The starting design is a nanobody that sits against helices and nearby loops of its target, a periplasmic or secreted lipoprotein, using all three CDR loops and part of its framework. The structures and binding effects described here are model predictions, so experiments might show something different.

Target sequence: MSELPPIAGRQVVKALGKIGYELDRQRGSHIILRQKAYPYRRITIPDHREVAKGTLRSIIRQAGLTMAEFKTLL

Starting nanobody: EVQLVESGGGLVQPGRSLTLSCAASGFSLSSSVSGWYRQAPGKQRELVAAIAFSRTNYADSVKGRFTISRDNAKNSIYLQMNSLRPEDTALYYCAAIPFANPNERYWGQGTQVTVSS

Predicted starting complex, target first:
């Protein structure tokens, strides 16, 4: 099983931007992304230098991706 | 209409090679996250390989033996499977998530690969 590398919140934002998420707003250390198209989902990303691995896994799942697919967007 | 059509499966001896092909219609694989999955009897469907842009990712069990590639002109992805083992026996599916519809994962019907003496 491949380990997740350290990934910053801003890297996650960039990766999800490639599949149609854009900045909605930032509330302190949390970045809220919103899909440009229906169903306009929102995903919250911690603006940390390293996103906790459990949180990262949850974000990837919310985006409808497997880990391997997400890694192709990095 | 969106369609994915796999081909190239078959019965092969251990140690041999096969190439699977998947042709997409109704959307562009160059603007998608796409890849290959497989499901052996009694097991969960598992990712084998994924490709988007110029990046690829593989399941640990196939690294060094399988290679995914994409031909944008033919709107197709391929899986080159080398050094096949009986454990690679499965129904292989092509799948894609178009960037325009990221909440939709499209699947082909599958192509059977059987590795047996």

Residues are numbered sequentially along each chain, without an antibody scheme. The binder's Val33, Tyr37, Ala50 and Arg105 gather around target Glu69. CDR2 lies along the target's C-terminal end and reaches its Lys18, while CDR3 covers target Ile19 and hydrogen-bonds to Gln35 and Arg41. Each variant is made from, and compared with, the best design so far, called the reference.

## Glutamine at 99

Does glutamine in place of Phe99 make this a better or a worse binder? A worse one, by prediction. In the reference, this CDR3 ring rests on target Ile19, whereas the variant cannot be placed reliably on the target. A polar amide is probably a poor cover for that hydrophobic side chain.

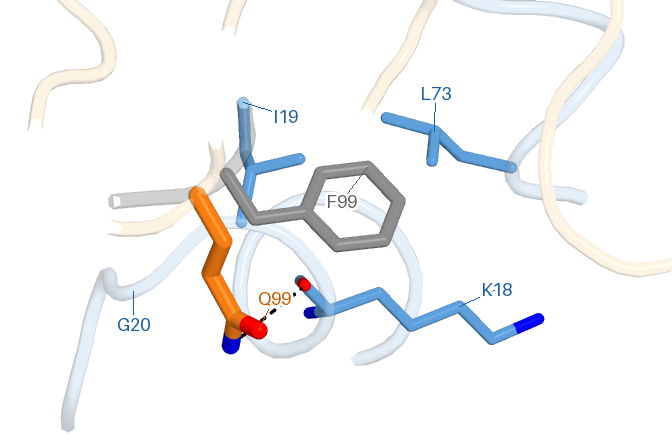
Binder Phe99 (gray) and its glutamine replacement (orange) appear with target Lys18, Ile19 and Leu73 (blue). Only one of the repeated predictions is pictured each time, with dashes for its possible hydrogen bonds; the text counts only contacts that most of the models share.

## Methionine at 52

Does methionine in place of Ala52 help or hurt? It hurts predicted binding. The alanine, in CDR2, sets its methyl group against target Thr72. With methionine the binding geometry becomes uncertain, perhaps because a long side chain has no room there.

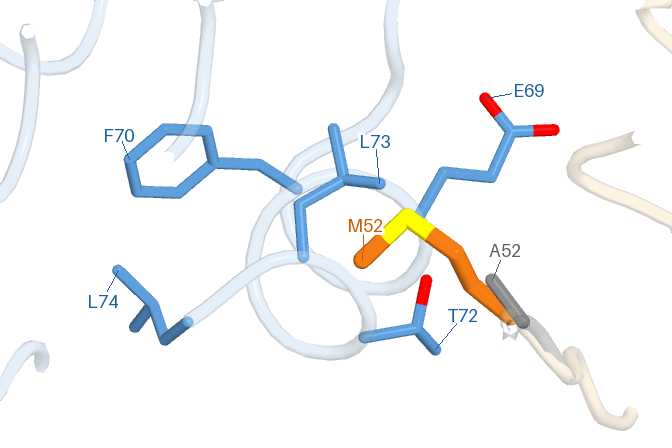
Methionine in place of Ala52 is laid onto the reference pose, near target Glu69, Thr72 and Leu73.

## Tryptophan at 55

Would you expect tryptophan in place of Arg55 to help the binder engage the target? No, it is predicted to hinder engagement. This CDR2 arginine lies against target Thr72 and Leu74 and hydrogen-bonds to the Leu74 backbone. The variant has no dependable pose, and a rigid ring may adapt less well to the end of the target chain.

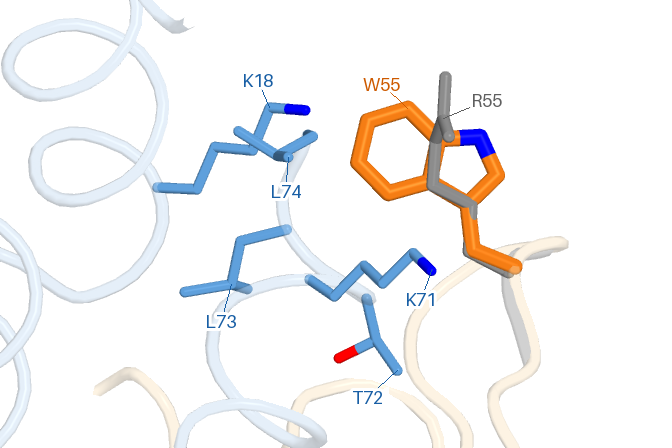
Tryptophan in place of Arg55 is shown with target Thr72, Leu73 and Leu74.

## Asparagine at 55, aspartate at 57

Is the binder better or worse with asparagine in place of Arg55 and aspartate in place of Asn57? Better, the model predicts, and this variant becomes the reference.

Asn55 gives up target Leu74 but stays against Thr72 and hydrogen-bonds to its backbone. Asp57, also in CDR2, keeps the contacts with target Ala68 and Lys71 and adds a salt bridge to that lysine. Gaining a complementary charge with little change in shape plausibly helps, though the two swaps arrive together and neither can take the credit alone.

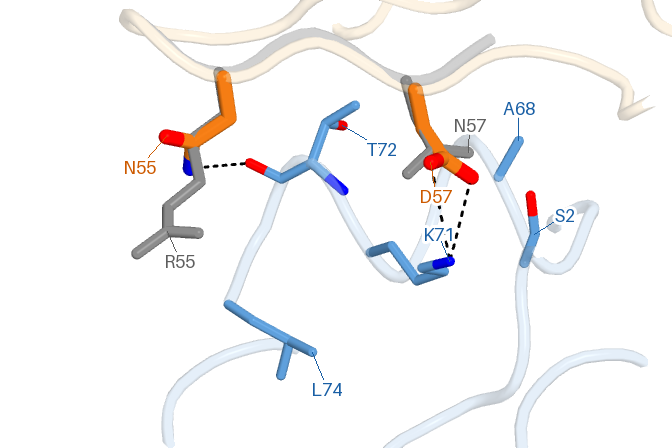
Asparagine in place of Arg55 and aspartate in place of Asn57 appear with target Ala68, Lys71, Thr72 and Leu74.

## Isoleucine at 57

Does isoleucine in place of Asp57 help or hurt? It hurts greatly in the prediction. Isoleucine cannot reproduce the salt bridge to target Lys71, and no convincing complex emerges. This suggests that hydrophobic bulk is no substitute for a charged partner beside the lysine.

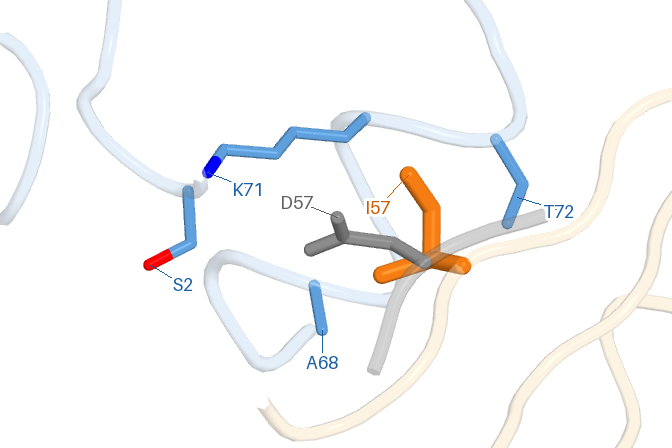
Isoleucine in place of Asp57 is drawn with target Ser2, Ala68 and Lys71.

## Threonine at 33, asparagine at 57

Should threonine in place of Val33, with asparagine in place of Asp57, improve engagement? No, predicted engagement is far worse. Val33, in CDR1, touches target Glu69 and Leu73, and threonine puts a hydroxyl where it has a methyl. Asparagine removes the charge that pairs with target Lys71. Either swap could account for the variant's uncertain placement.

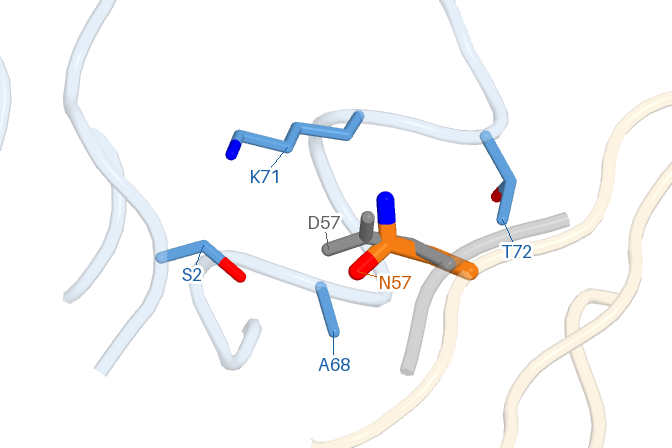
Asparagine in place of Asp57 is shown with target Ala68, Lys71 and Thr72.

## Lysine at 53

Does lysine in place of Phe53 give a better or a worse binder? A far worse one, as modelled. The CDR2 phenylalanine leans on target Lys18, while the new lysine makes no lasting contact. A ring can lie along a lysine's hydrocarbon stem, but a second positive charge is probably repelled.

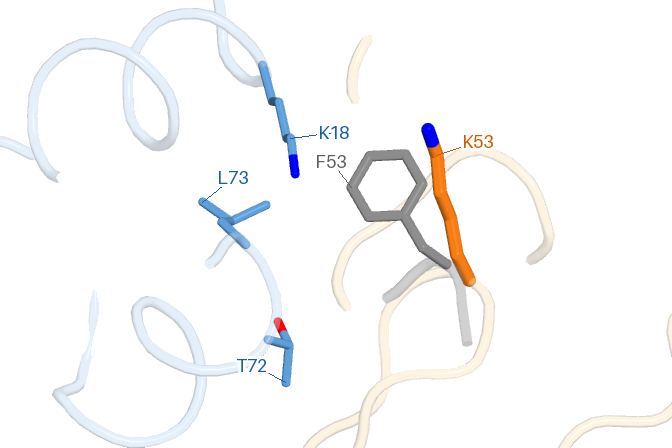
Lysine in place of Phe53 appears with target Lys18, Thr72 and Leu73.

## Glutamine at 99, revisited

With Asn55 and Asp57 now present, does glutamine in place of Phe99 help or hurt? It hurts predicted binding severely. The ring that covers target Ile19 is gone, and the pose is again unresolved. The CDR2 changes apparently cannot make up for this loss in CDR3.

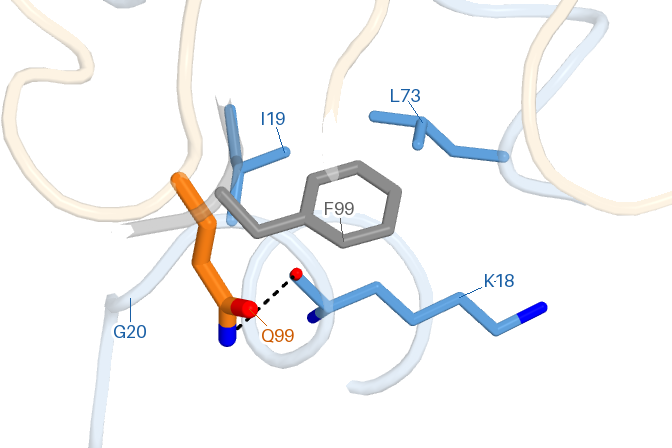
Glutamine in place of Phe99 is drawn with target Ile19, Gly20 and Leu73.

## Isoleucine at 99, glutamate at 102

Would you expect isoleucine in place of Phe99 and glutamate in place of Pro102 to aid engagement? No, the pair is predicted to hinder it. Both CDR3 positions still touch target Ile19, but binder Val33 loses contact with target Leu73. A smaller hydrophobe or the loss of proline's stiffness might shift the fit, and this variant cannot separate the two.

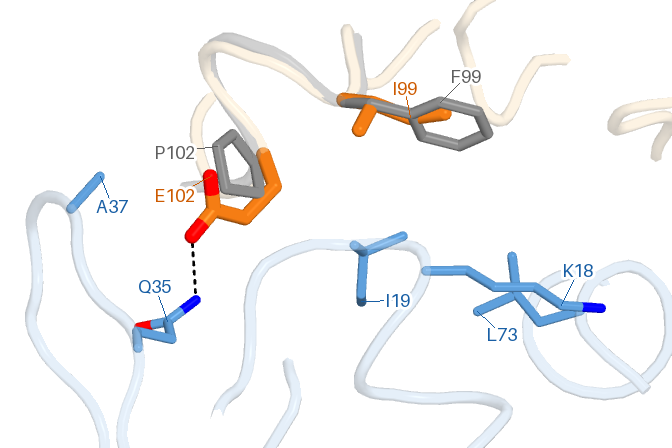
Isoleucine in place of Phe99 and glutamate in place of Pro102 appear with target Ile19, Ala37 and Leu73.

## Leucine at 103, histidine at 105

Do leucine in place of Asn103 and histidine in place of Arg105 make a better or a worse binder? A much worse one, by prediction. In the reference CDR3, Asn103 hydrogen-bonds to target Gln35, Arg41 and the Tyr38 backbone. Arg105 bonds to the backbone of target Gly64 and forms a salt bridge with Glu69. Leucine's side chain cannot hydrogen-bond, and histidine is short and mostly neutral, so either may explain why the variant finds no clear pose.

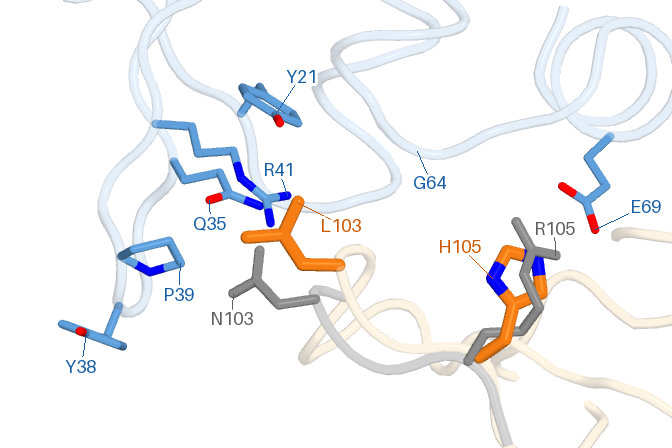
Leucine in place of Asn103 and histidine in place of Arg105 are laid onto the reference pose, with target Gln35, Arg41, Gly64 and Glu69.

## Arginine at 55, serine at 103

Does arginine in place of Asn55, together with serine in place of Asn103, help or hurt? It hurts, according to the model. Arg55 trades the backbone bond at target Thr72 for its original hold on Leu74. Ser103 keeps the bond to the target's Tyr38 backbone but loses Gln35 and Arg41, perhaps because it is too short. Both swaps may contribute.

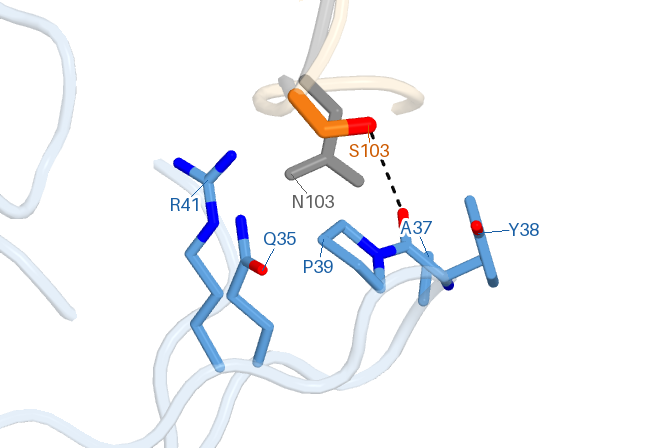
Serine in place of Asn103 is shown with target Gln35, Tyr38 and Arg41.

## Histidine at 55

Is histidine in place of Asn55 likely to help the binder engage? No, computed engagement is worse. Histidine keeps the contact and backbone bond with target Thr72 and even adds a bond to the Leu74 backbone. The contacts do not explain the decline, and they show that an extra hydrogen bond need not improve a design.

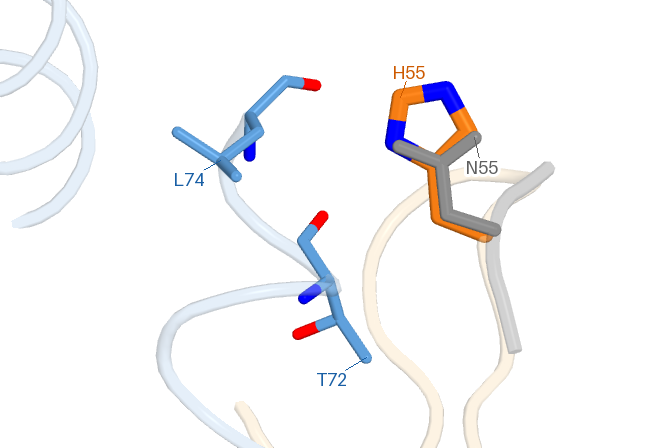
Histidine in place of Asn55 appears with target Thr72 and Leu74.

## Serine at 57, tyrosine at 99

Is the binder better or worse with serine in place of Asp57 and tyrosine in place of Phe99? It is predicted to be far worse. Serine has no charge to offer target Lys71, and tyrosine adds a polar hydroxyl to the ring that rests on target Ile19. The variant settles into no trustworthy pose, and either swap could be responsible.

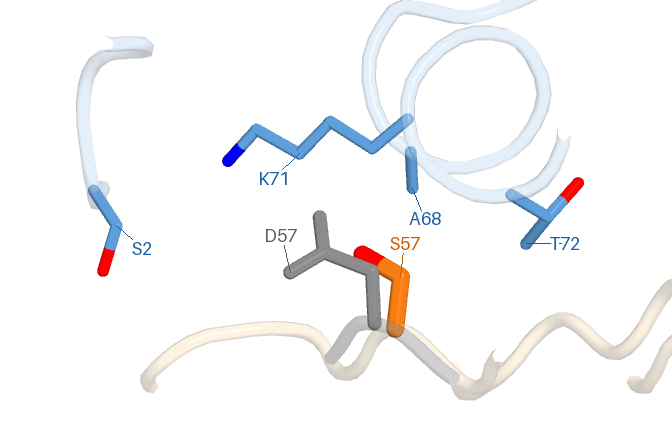
Serine in place of Asp57 is drawn with target Ser2, Ala68 and Lys71.

## Aspartate at 31, isoleucine at 33

Do aspartate in place of Ser31 and isoleucine in place of Val33 help or hurt? They help predicted binding, and both CDR1 swaps pass into the reference.

Position 31 has no persistent target contact before or after. Ile33 touches target Glu69 and Leu73, just as valine does. Its extra carbon may fill that space more snugly, but an indirect effect of the aspartate cannot be excluded.

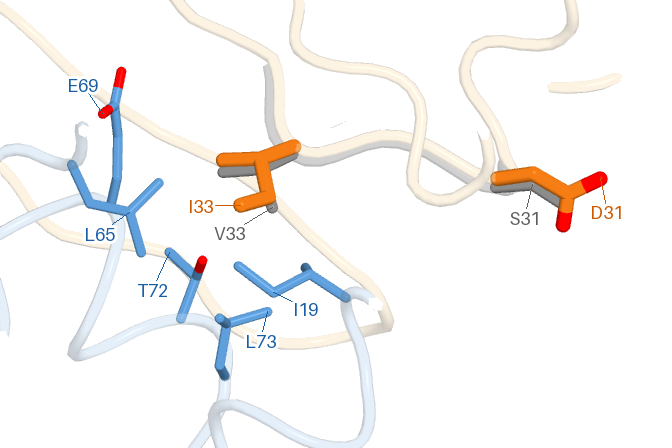
Aspartate in place of Ser31 and isoleucine in place of Val33 appear with target Ile19, Glu69 and Leu73.

## Glutamine at 55

Would you expect glutamine in place of Asn55 to help the binder engage the target? Yes, it is predicted to help, and Gln55 joins the reference.

Glutamine carries the same amide one carbon farther out. It stays against target Thr72 but loses the hydrogen bond to that residue's backbone, while over in CDR3, Pro102 gains a contact with target Ala37. The longer side chain may let the binder seat itself a little differently, though the local contacts alone do not explain the gain.

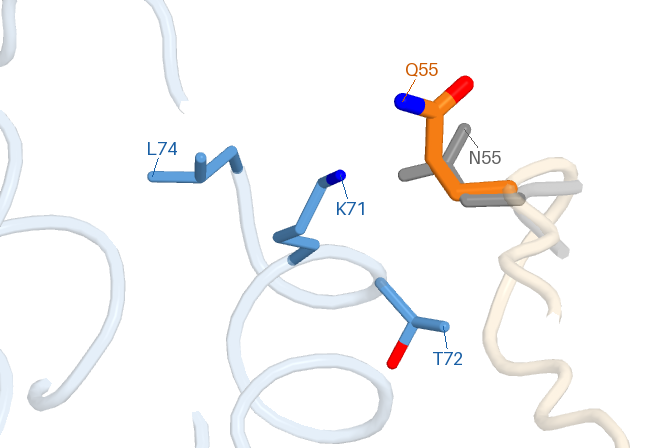
Glutamine in place of Asn55 is shown with target Lys71, Thr72 and Leu74.

## Threonine at 103

Does threonine in place of Asn103 turn this into a better or a worse binder? A far worse one, the model predicts. Threonine touches target Pro39 and Arg41 but makes none of asparagine's hydrogen bonds to Gln35, Arg41 and the Tyr38 backbone. Elsewhere, binder Pro102 leaves target Ala37 and binder Ile33 picks up target Ile19. As a lone swap, this points to the importance of the asparagine's amide, which can donate and accept hydrogen bonds through separate atoms.

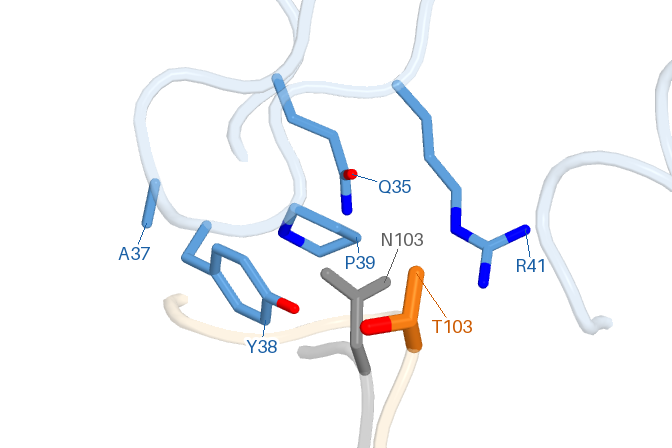
Threonine in place of Asn103 appears with target Gln35, Tyr38, Pro39 and Arg41.

## Aspartate at 103, asparagine at 105

Do aspartate in place of Asn103 and asparagine in place of Arg105 help or hurt? They hurt predicted binding badly. Aspartate might seem a natural partner for target Arg41, but its side chain cannot donate hydrogen bonds as the amide can. Asparagine at 105 lacks the charge and length with which arginine reaches target Glu69 and Gly64. The pose becomes unreliable, and the two effects cannot be separated here.

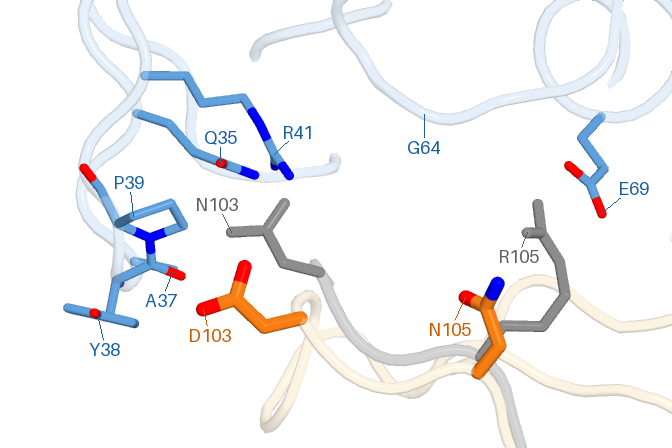
Aspartate in place of Asn103 and asparagine in place of Arg105 are laid onto the reference pose, with target Gln35, Arg41, Gly64 and Glu69.

## Asparagine at 105

Should asparagine in place of Arg105, on its own, aid engagement? No, it is predicted to hinder engagement greatly. Even with binder Asn103 intact, the complex is poorly defined. Arginine's salt bridge to target Glu69 and its bond to the Gly64 backbone therefore look like an anchor that a short, neutral side chain cannot supply.

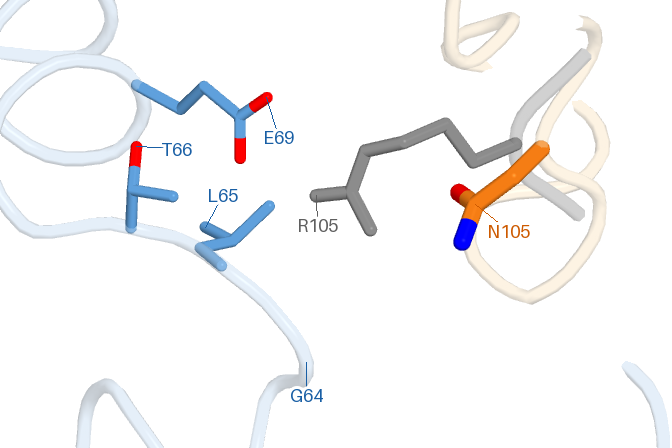
Asparagine in place of Arg105 is laid onto the reference pose, near target Gly64, Thr66 and Glu69.

## Glutamate at 53, histidine at 102

Do glutamate in place of Phe53 and histidine in place of Pro102 give a better or a worse binder? A far worse one, as computed. Despite its complementary charge, Glu53 forms no lasting contact with target Lys18. Since neither lysine nor glutamate holds on here, the ring's packing probably matters more than charge.

His102 stays on target Ile19, gives up Ala37, and gains hydrogen bonds to Tyr21, Gln35 and the Ile19 backbone. These bonds do not rescue the pair, and histidine's own effect remains unknown.

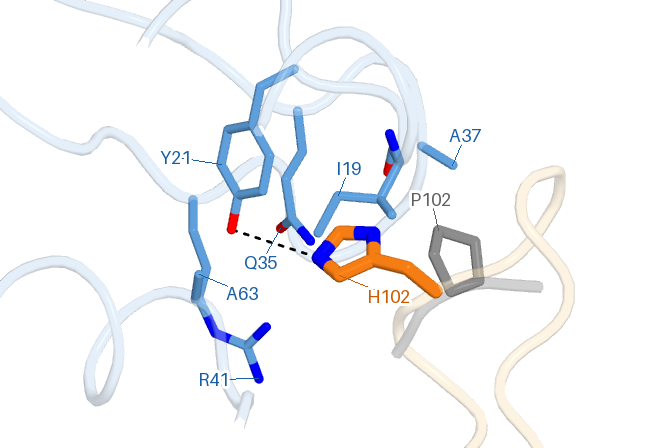
Histidine in place of Pro102 is drawn with target Ile19, Tyr21, Gln35 and Ala37.

## The resulting design

The best design is the variant that introduces Gln55, and it is predicted to bind far better than the starting nanobody. Relative to the start, it carries aspartate in place of Ser31, isoleucine in place of Val33, glutamine in place of Arg55 and aspartate in place of Asn57.

Final nanobody: EVQLVESGGGLVQPGRSLTLSCAASGFSLSDSISGWYRQAPGKQRELVAAIAFSQTDYADSVKGRFTISRDNAKNSIYLQMNSLRPEDTALYYCAAIPFANPNERYWGQGTQVTVSS

Its interface is modelled with confidence. Alongside the loop contacts, framework Tyr37 and Leu47 lie against target Thr66, and binder Asp57, Tyr58 and Asp60 hydrogen-bond to the target's N-terminal end. Framework Lys63 sits close to the like charge of target Lys71, a possible weak point that no variant tests.

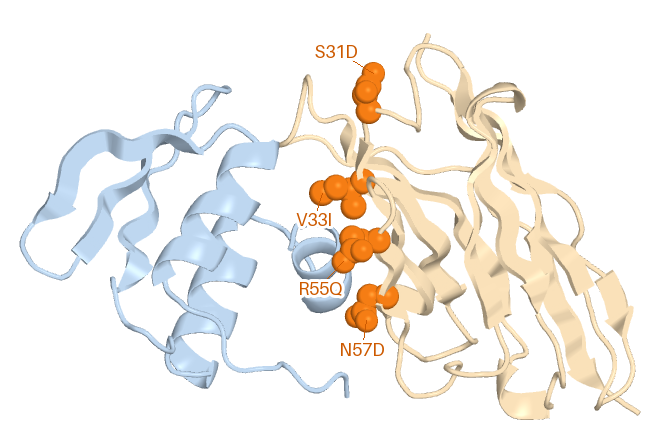
The whole final complex shows the target in pale blue and the binder in pale orange, with orange spheres for the side chains that differ from the start.

## What this target wants from a binder

The predictions favor three polar anchors: arginine at 105 for target Glu69 and the Gly64 backbone, asparagine at 103 for target Gln35, Arg41 and the Tyr38 backbone, and aspartate at 57 for target Lys71. Around them they favor nonpolar packing, with phenylalanine at 99 and proline at 102 over target Ile19, phenylalanine at 53 along target Lys18, and a branched hydrophobe at 33 against target Glu69 and Leu73. The evidence at 33 and 102 comes only from paired swaps. Beside target Thr72, glutamine fares best at 55, and small alanine is preferred to methionine at 52.

They argue against a charge of either sign at 53, a polar side chain at 99, a ring at 55, and any of the tested substitutes for the three anchors, even close chemical relatives. Extra hydrogen bonds alone are a poor guide to predicted binding on this surface, where the favored design keeps its anchors and adjusts the fit around them.